Minibinder design against a metal-binding protein

The target is a metal-binding protein, or possibly one domain of it: MKKEELIHLHLLLAQLKKYCEEQGLDCDFTRYQGLSISPIEIHRSKDEHKQAIFVLATDLASMAAKKLISETDMKRESQKEQTPKARVLGL

The starting design is a 68-residue minibinder: SSKKRMSNFLKKVKTTLPDLLDSLRNDDAKDAHKLAMSILRELASILIEDAGYSPEDVKAMLSKFANQ

Co-folded model of the target and the binder:
């Protein structure tokens, strides 16, 4: 990918991060933040932006997985009996 | 509903980001762009329908990325 394309992808993922934080999701971006690489730093190397994308995407995937697991646990514990055809969490 | 859209979005992120990362490792720009656009479309829907963002602002964001 060209450097500009990597920077645009990095910016997209940073907007996803911002949105998820605004929604109050349980986010752990410690690894990404530790790199200290921002998408607006256009003078950073192509490889630095690629590394930042990889770490940020991994942190986002972990956040999504954690939220989905928490949703499942909450449904099981606070589940009121619906009909005998109860909804299955594992669809 | 907004709760269902959020859940669907999170599933999309979880399943699609690993494939996106593989595309980047393989230097497959077309596949990486396609996967990124699929996430971006799901996010755009939520921003407009659930987060109160202007459709014009969201369309501008999509156009900027699509014109790579």
């Amino acid at each position: 990918m060209k450097k500009e394309e990597l920077i645009h992808l990095h910016l997209l993922l940073a907007q996803l991060k911002k949105y998820c934080e605004e929604q109050g999701l349980d986010c752990d971006f410690t690894r990404y933040q530790g790199l200290s690489i921002s998408p607006i730093e256009i003078h950073r190397s192509k490889d630095e932006h690629k590394q930042a994308i990889f770490v940020l995407a991994t942190d986002l995937a972990s956040m999504a997985a954690k939220k989905l697991i928490s949703e499942t646990d909450m449904k099981r514990e606070s589940q009121k009996e619906q009909t005998p055809k109860a909804r299955v969490l594992g669809l | 509903s907004s709760k269902k859209r959020m859940s669907n979005f999170l599933k999309k992120v979880k399943t699609t980001l690993p494939d996106l990362l593989d595309s980047l490792r393989n230097d497959d720009a077309k596949d990486a762009h396609k996967l990124a656009m699929s996430i971006l479309r799901e996010l755009a829907s939520i921003l407009i329908e659930d987060a109160g963002y202007s459709p014009e602002d969201v369309k501008a964001m999509l156009s900027k990325f699509a014109n790579q």

All structures and binding outcomes here come from computation, not from experiment.

The first design changes the binder's leucine 10 to tryptophan and leucine 43 to tyrosine. Predicted binding is weaker than for the starting sequence, which remains the parent, the best design so far. The substitutions put aromatic rings on the first and second helices, but neither sequence has a reliable placement on the target, so contacts cannot explain the difference.

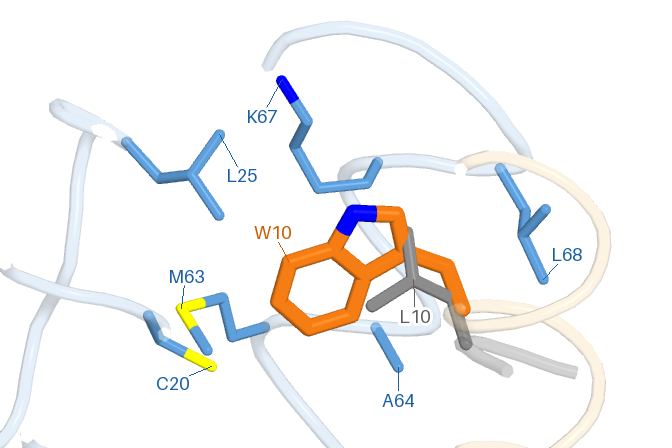
Leucine 10 to tryptophan, with the old side chain in gray, the new one in orange, and target residues including Met63, Ala64, Lys67 and Leu68 in blue. Only one of the repeated predictions is pictured each time, with dashes for its possible hydrogen bonds; the text follows the consensus of the predictions, so the two can differ.

Changing valine 13 to isoleucine, in the binder's first helix, also weakens predicted binding. The side chain gains one carbon and keeps its branch next to the backbone. How the binder sits on the target is still uncertain, and so is the cause.

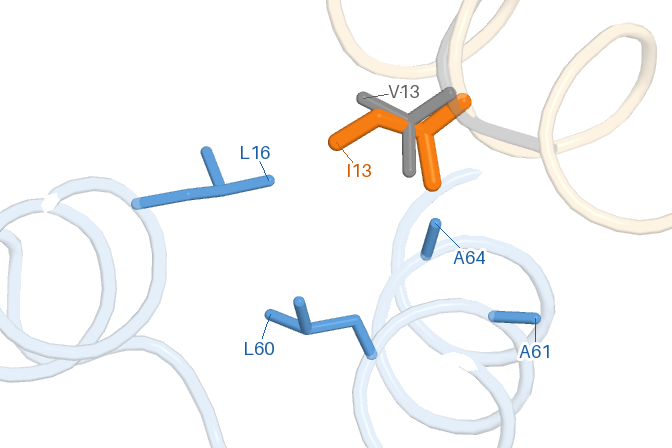
Valine 13 to isoleucine, with target Leu16, Leu60, Ala61 and Ala64.

The next design changes leucine 43 to arginine in the second helix. Predicted binding is stronger, and this becomes the parent. The binder now takes a well-defined position, with its Arg43 against target Tyr19. Arginine can lay its long side chain along an aromatic ring while keeping its charged end in water, which may suit this site better than a wholly nonpolar leucine.

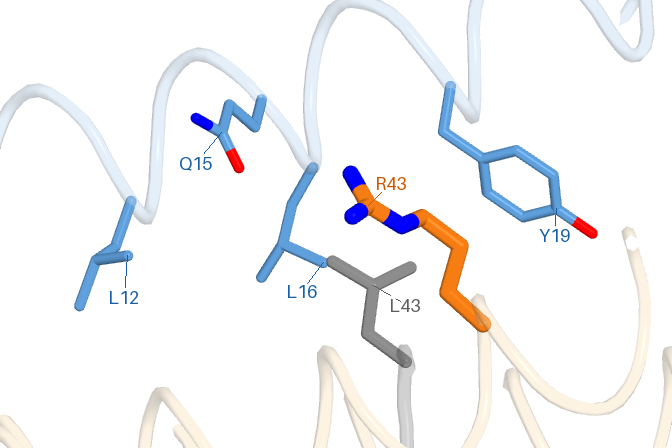
Leucine 43 to arginine, with target Leu12, Gln15, Leu16 and Tyr19.

Leucine 10 to phenylalanine, together with leucine 47 to serine, gives weaker predicted binding. In the parent, binder Leu10 lies among target Met63, Ala64, Lys67 and Leu68, and binder Leu47 rests on target Tyr19. The variant cannot be placed with confidence. A rigid ring might crowd the first site, or a small polar serine might leave the tyrosine less covered, but the two effects cannot be separated.

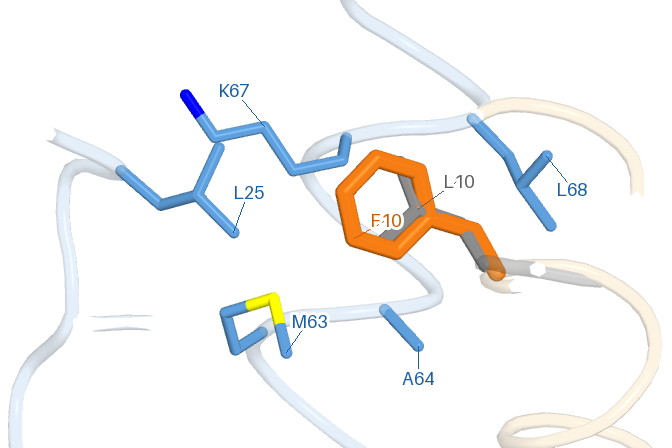
Leucine 10 to phenylalanine, with target Leu25, Met63, Ala64, Lys67 and Leu68.

Another design changes lysine 11 to aspartate and leucine 24 to arginine, both in the first helix. Predicted binding is far weaker. In the parent, binder Lys11 touches target Leu68, and binder Leu24 fits against target Met1, Lys50 and Ile53; the variant's arrangement is uncertain. Aspartate lacks the long hydrocarbon stem that lets lysine lie against a leucine, while arginine would bring positive charge toward target Lys50. Either could be responsible.

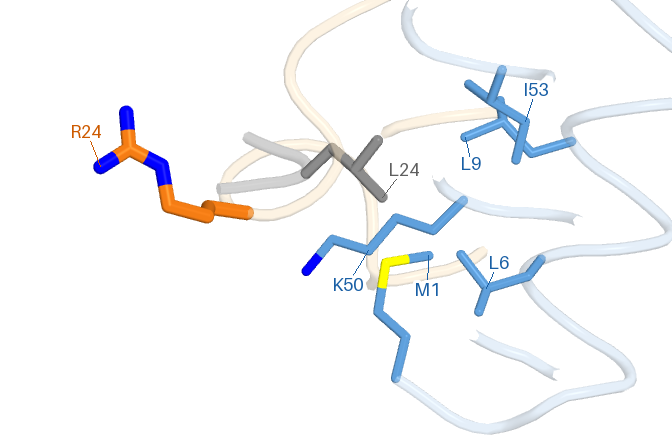
Leucine 24 to arginine, overlaid on the parent's pose, with target Met1, Leu6, Leu9, Lys50 and Ile53.

Lysine 14 to valine, in the first helix, makes predicted binding weaker. The lysine reaches target Ala65 and Leu68, whereas the shorter valine meets Ala64 and Ala65. Binder Val13 also loses target Leu60. These losses seem to outweigh the gains elsewhere: binder Ile46 meets target Tyr19, and binder Phe65 touches target Leu12 and forms a backbone hydrogen bond to His8.

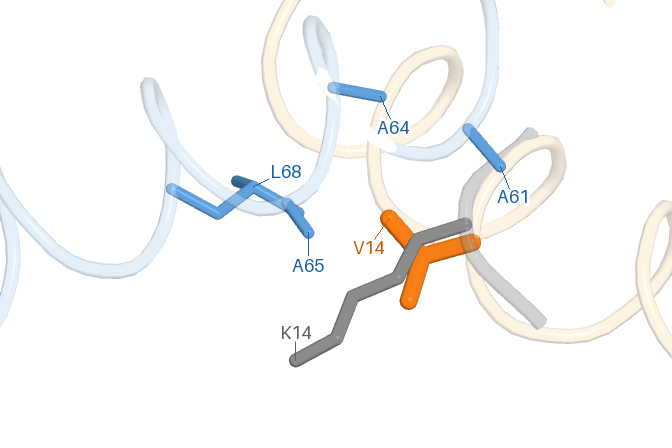
Lysine 14 to valine, with target Ala61, Ala64, Ala65 and Leu68.

With histidine 33 changed to lysine in the second helix, predicted binding weakens. The parent's His33 lies against target Glu5 and His8, hydrogen bonding to the backbone of the former and also to the latter. The lysine variant has no dependable placement. A flexible, charged chain probably cannot reproduce the fit of the compact ring, even with a glutamate nearby.

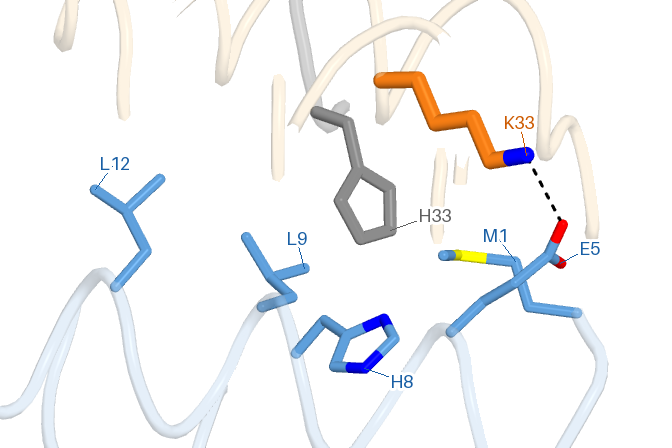
Histidine 33 to lysine, with target Met1, Glu5, His8, Leu9 and Leu12.

Serine 7 to arginine in the first helix is paired with alanine 36 to valine in the second. The design is predicted to bind more strongly, and both substitutions carry forward. Where the serine only grazes target Leu68 and Glu71, the arginine forms a salt bridge with Glu71, though it also approaches the like-charged Lys75. The valine keeps alanine's contact with target Leu12 and offers more nonpolar surface. Binder Leu20 shifts from target Leu9 to Leu13, binder Leu24 stops resting on target Lys50, and binder His33 loses its hydrogen bond to target Glu5. Either substitution, or both, could account for the gain.

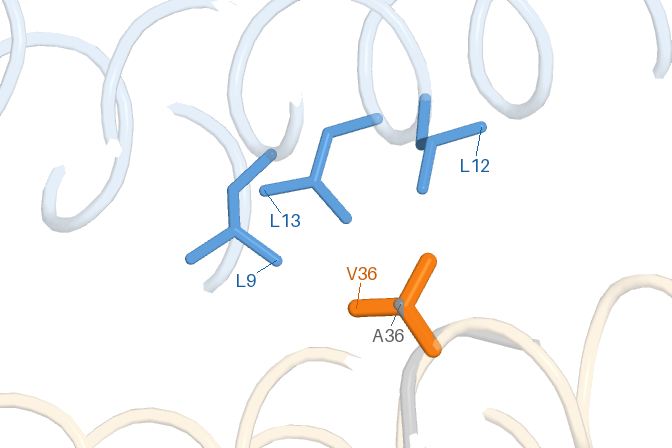
Alanine 36 to valine, with target Leu9, Leu12 and Leu13.

Changing aspartate 27 to methionine and methionine 37 to leucine leaves predicted binding far weaker. Binder Asp27, in the loop after the first helix, touches target Met1 and hydrogen bonds to its backbone, while binder Met37, in the second helix, only brushes target Leu12. The variant's position is unresolved. Losing the aspartate's hydrogen bond is a plausible cause, but neither substitution is tested alone.

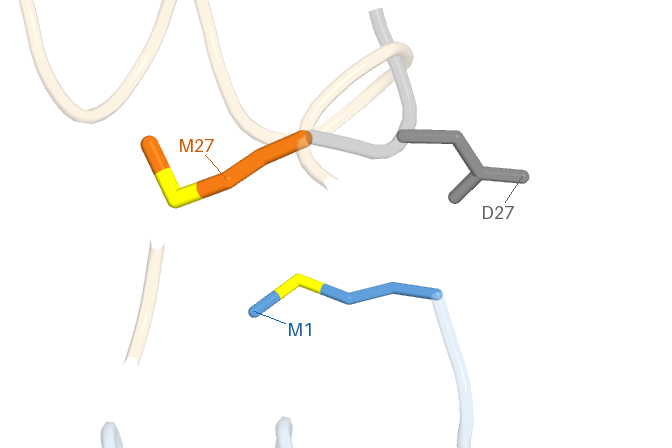
Aspartate 27 to methionine, with target Met1.

The next design combines arginine 7 to glutamate with leucine 20 to valine, both in the first helix. Predicted binding is about the same, and the parent stays. The salt bridge to target Glu71 gives way to a faint contact with Leu68, and the shorter valine loses leucine's hold on target Leu13. The contacts do not explain why this costs so little, but the result suggests that the salt bridge is dispensable.

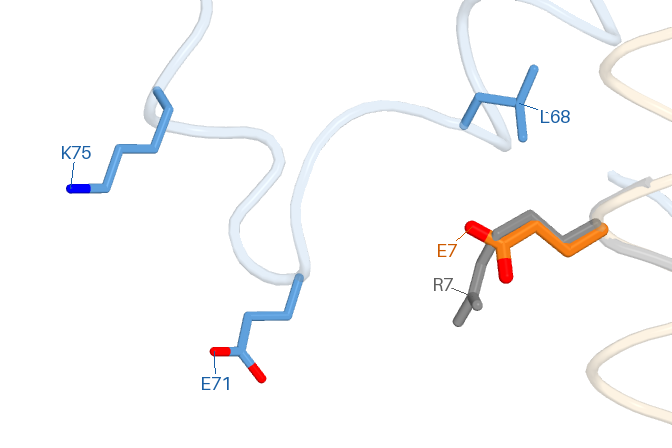
Arginine 7 to glutamate, with target Leu68, Glu71 and Lys75.

Lysine 14 to leucine, along with arginine 43 to tyrosine, greatly weakens predicted binding. The leucine keeps target Ala65 but trades Leu68 for Ala61, and the tyrosine touches target Leu16 as well as Tyr19. Binder Leu20 and Leu24 gain target Leu9 as binder Ala32 loses it, and binder Asp27 no longer rests against target Met1. Both nonpolar replacements for Lys14 thus give up target Leu68, which may matter, although removing the helpful Arg43 could equally explain this result.

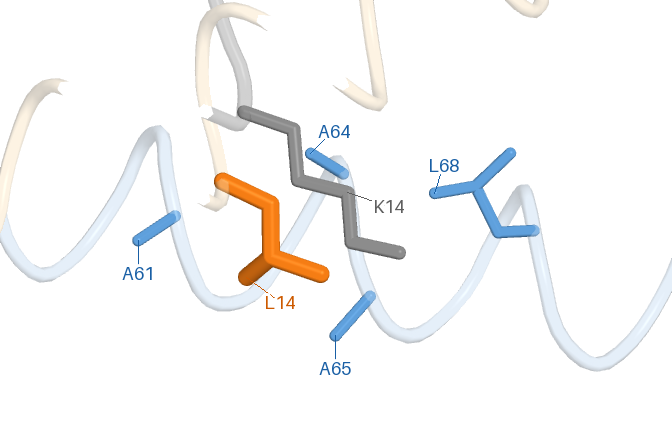
Lysine 14 to leucine, with target Ala61, Ala64, Ala65 and Leu68.

Changing leucine 17 to isoleucine in the first helix strengthens predicted binding, and this design becomes the parent. Both side chains sit against target Ala57, Leu60 and Ala61. Elsewhere, binder Asp27 gains a salt bridge with target Lys50, and binder Leu21 loses target Ala57. Isoleucine is the same size as leucine but branches closer to the backbone, so the benefit may come from a subtly better fit against the two small alanines.

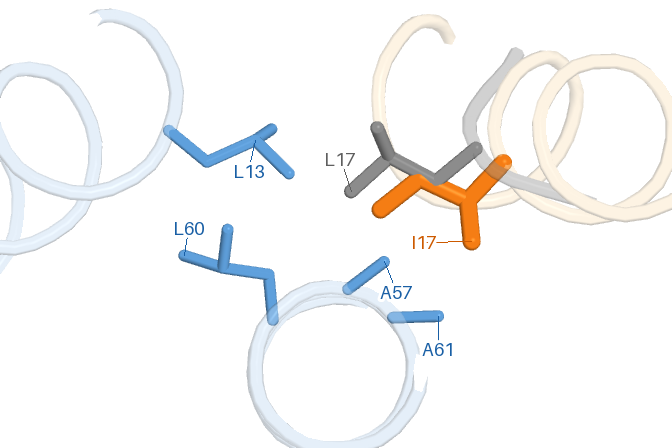
Leucine 17 to isoleucine, with target Leu13, Ala57, Leu60 and Ala61.

With leucine 10 changed to valine, predicted binding is essentially unchanged, and the parent is kept. Valine still meets target Ala64, Lys67 and Leu68 but no longer reaches Met63. Binder Met6 gains target Tyr19, while binder Ile17 loses target Leu60. The site appears to tolerate a smaller aliphatic side chain.

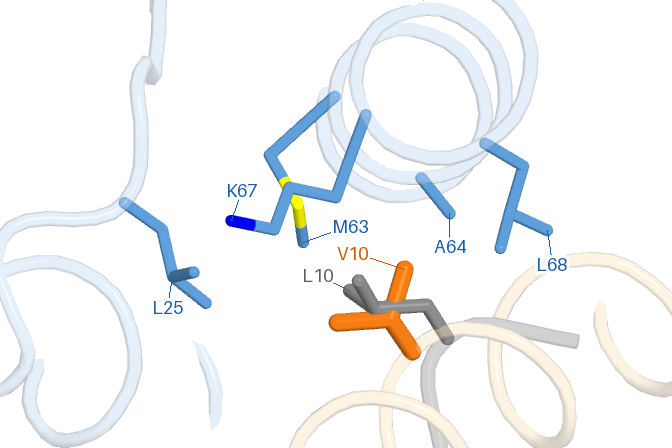
Leucine 10 to valine, with target Leu25, Met63, Ala64, Lys67 and Leu68.

Alanine 51 to glutamate, in the loop after the second helix, gives far stronger predicted binding and a new parent. The alanine has no consistent contact with the target, and the glutamate only skims target Tyr19 and Gln23. Farther away, binder His33 gains a hydrogen bond to target His8, binder Gln68 settles against that same histidine, and binder Phe65 meets target Leu12. The glutamate's own contacts do not explain so large a gain; it may act indirectly, by changing how the binder's C-terminal portion lies.

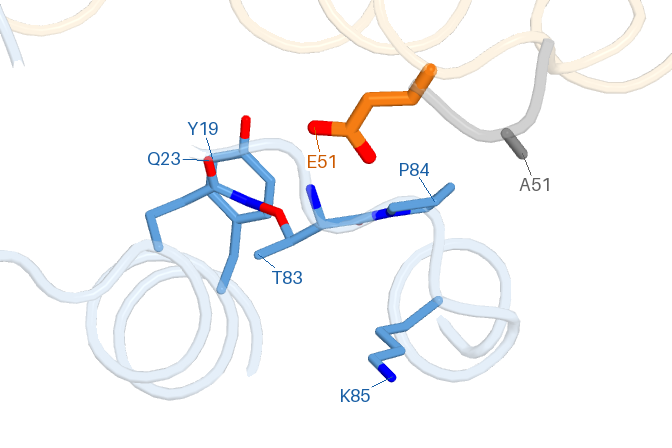
Alanine 51 to glutamate, with the earlier binder overlaid on the new pose, and target Tyr19, Gln23, Thr83, Pro84 and Lys85.

Another design changes phenylalanine 9 to isoleucine in the first helix. It is predicted to bind much more weakly. The phenylalanine spans target Leu16, Tyr19 and Cys20, whereas isoleucine reaches only Tyr19. Binder Ile17 also loses target Leu60, and binder Leu40 loses target Leu16. The broad ring probably fills a space that the smaller side chain cannot, helping to seat both helices.

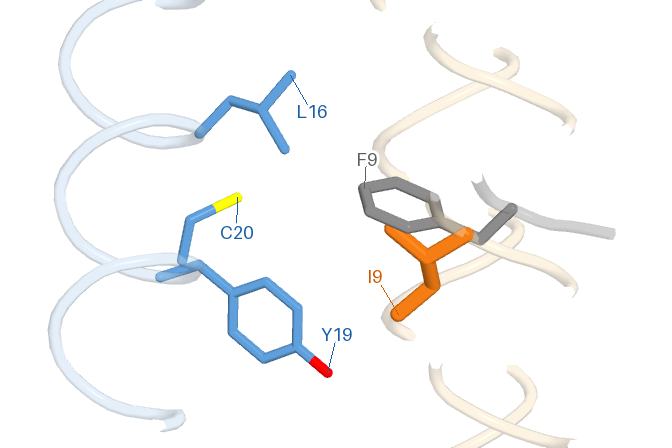
Phenylalanine 9 to isoleucine, with target Leu16, Tyr19 and Cys20.

Leucine 21 to histidine in the first helix, with serine 63 to aspartate in the third, makes little difference to predicted binding, and neither is kept. The histidine retains leucine's contact with target Phe54, adds one with Thr58, and hydrogen bonds to Thr58 and the Phe54 backbone. Binder position 63 makes no lasting contact in either form. Binder Ile17 and Leu20 lose target Leu60 and Leu13 respectively, which may offset the new bonds.

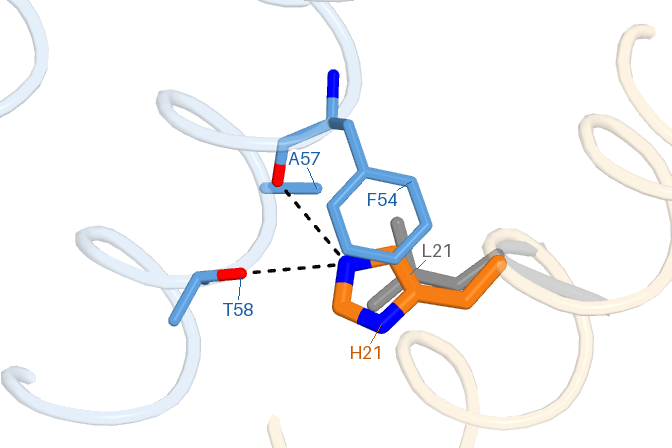
Leucine 21 to histidine, with target Phe54, Ala57 and Thr58.

The best design overall carries serine 7 to arginine, leucine 17 to isoleucine, alanine 36 to valine, leucine 43 to arginine and alanine 51 to glutamate. Its modelled interface is confident, and its predicted binding is far stronger than that of the starting design. Its sequence is: SSKKRMRNFLKKVKTTIPDLLDSLRNDDAKDAHKLVMSILRERASILIEDEGYSPEDVKAMLSKFANQ

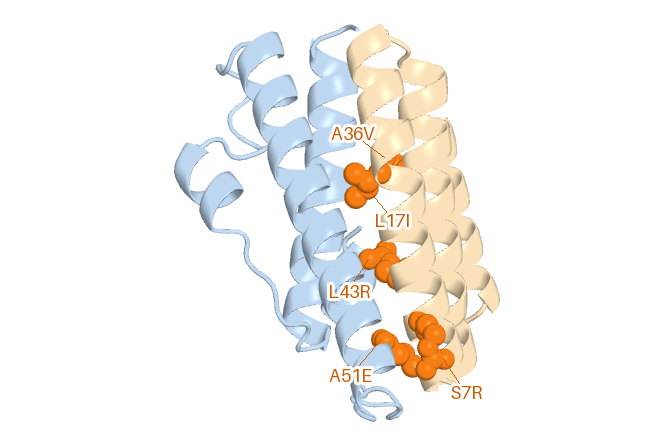
The final complex, with the target in pale blue, the binder in pale orange, and side chains that differ from the start as orange spheres.

The predictions favor a binder that presents a largely nonpolar face on two helices. On the first, they favor an aromatic ring at position 9 against target Leu16, Tyr19 and Cys20, leucine or valine at 10 beside target Ala64 and Leu68, and isoleucine at 17 over target Ala57, Leu60 and Ala61. Lysine at 14 reaches target Leu68, and leucine at 24 covers target Met1, Ile53 and Phe54. On the second helix, binder Val36, Ile39 and Leu40 cover the target's strip of Leu9, Leu12 and Leu16.

Around that face, the favored side chains are polar: aspartate at 27 for the backbone of target Met1, histidine at 33 for target His8, arginine at 43 along target Tyr19, and glutamate at 51, whose benefit may be indirect. Binder positions 7, 20 and 21 appear more tolerant. The predictions argue against isoleucine at 9, valine at 14 and lysine at 33, and against isoleucine at 13 in the starting sequence. Aromatic rings at 10 or 43, aspartate at 11, leucine at 14, arginine at 24 and methionine at 27 also look unfavorable, though that evidence comes only from paired substitutions.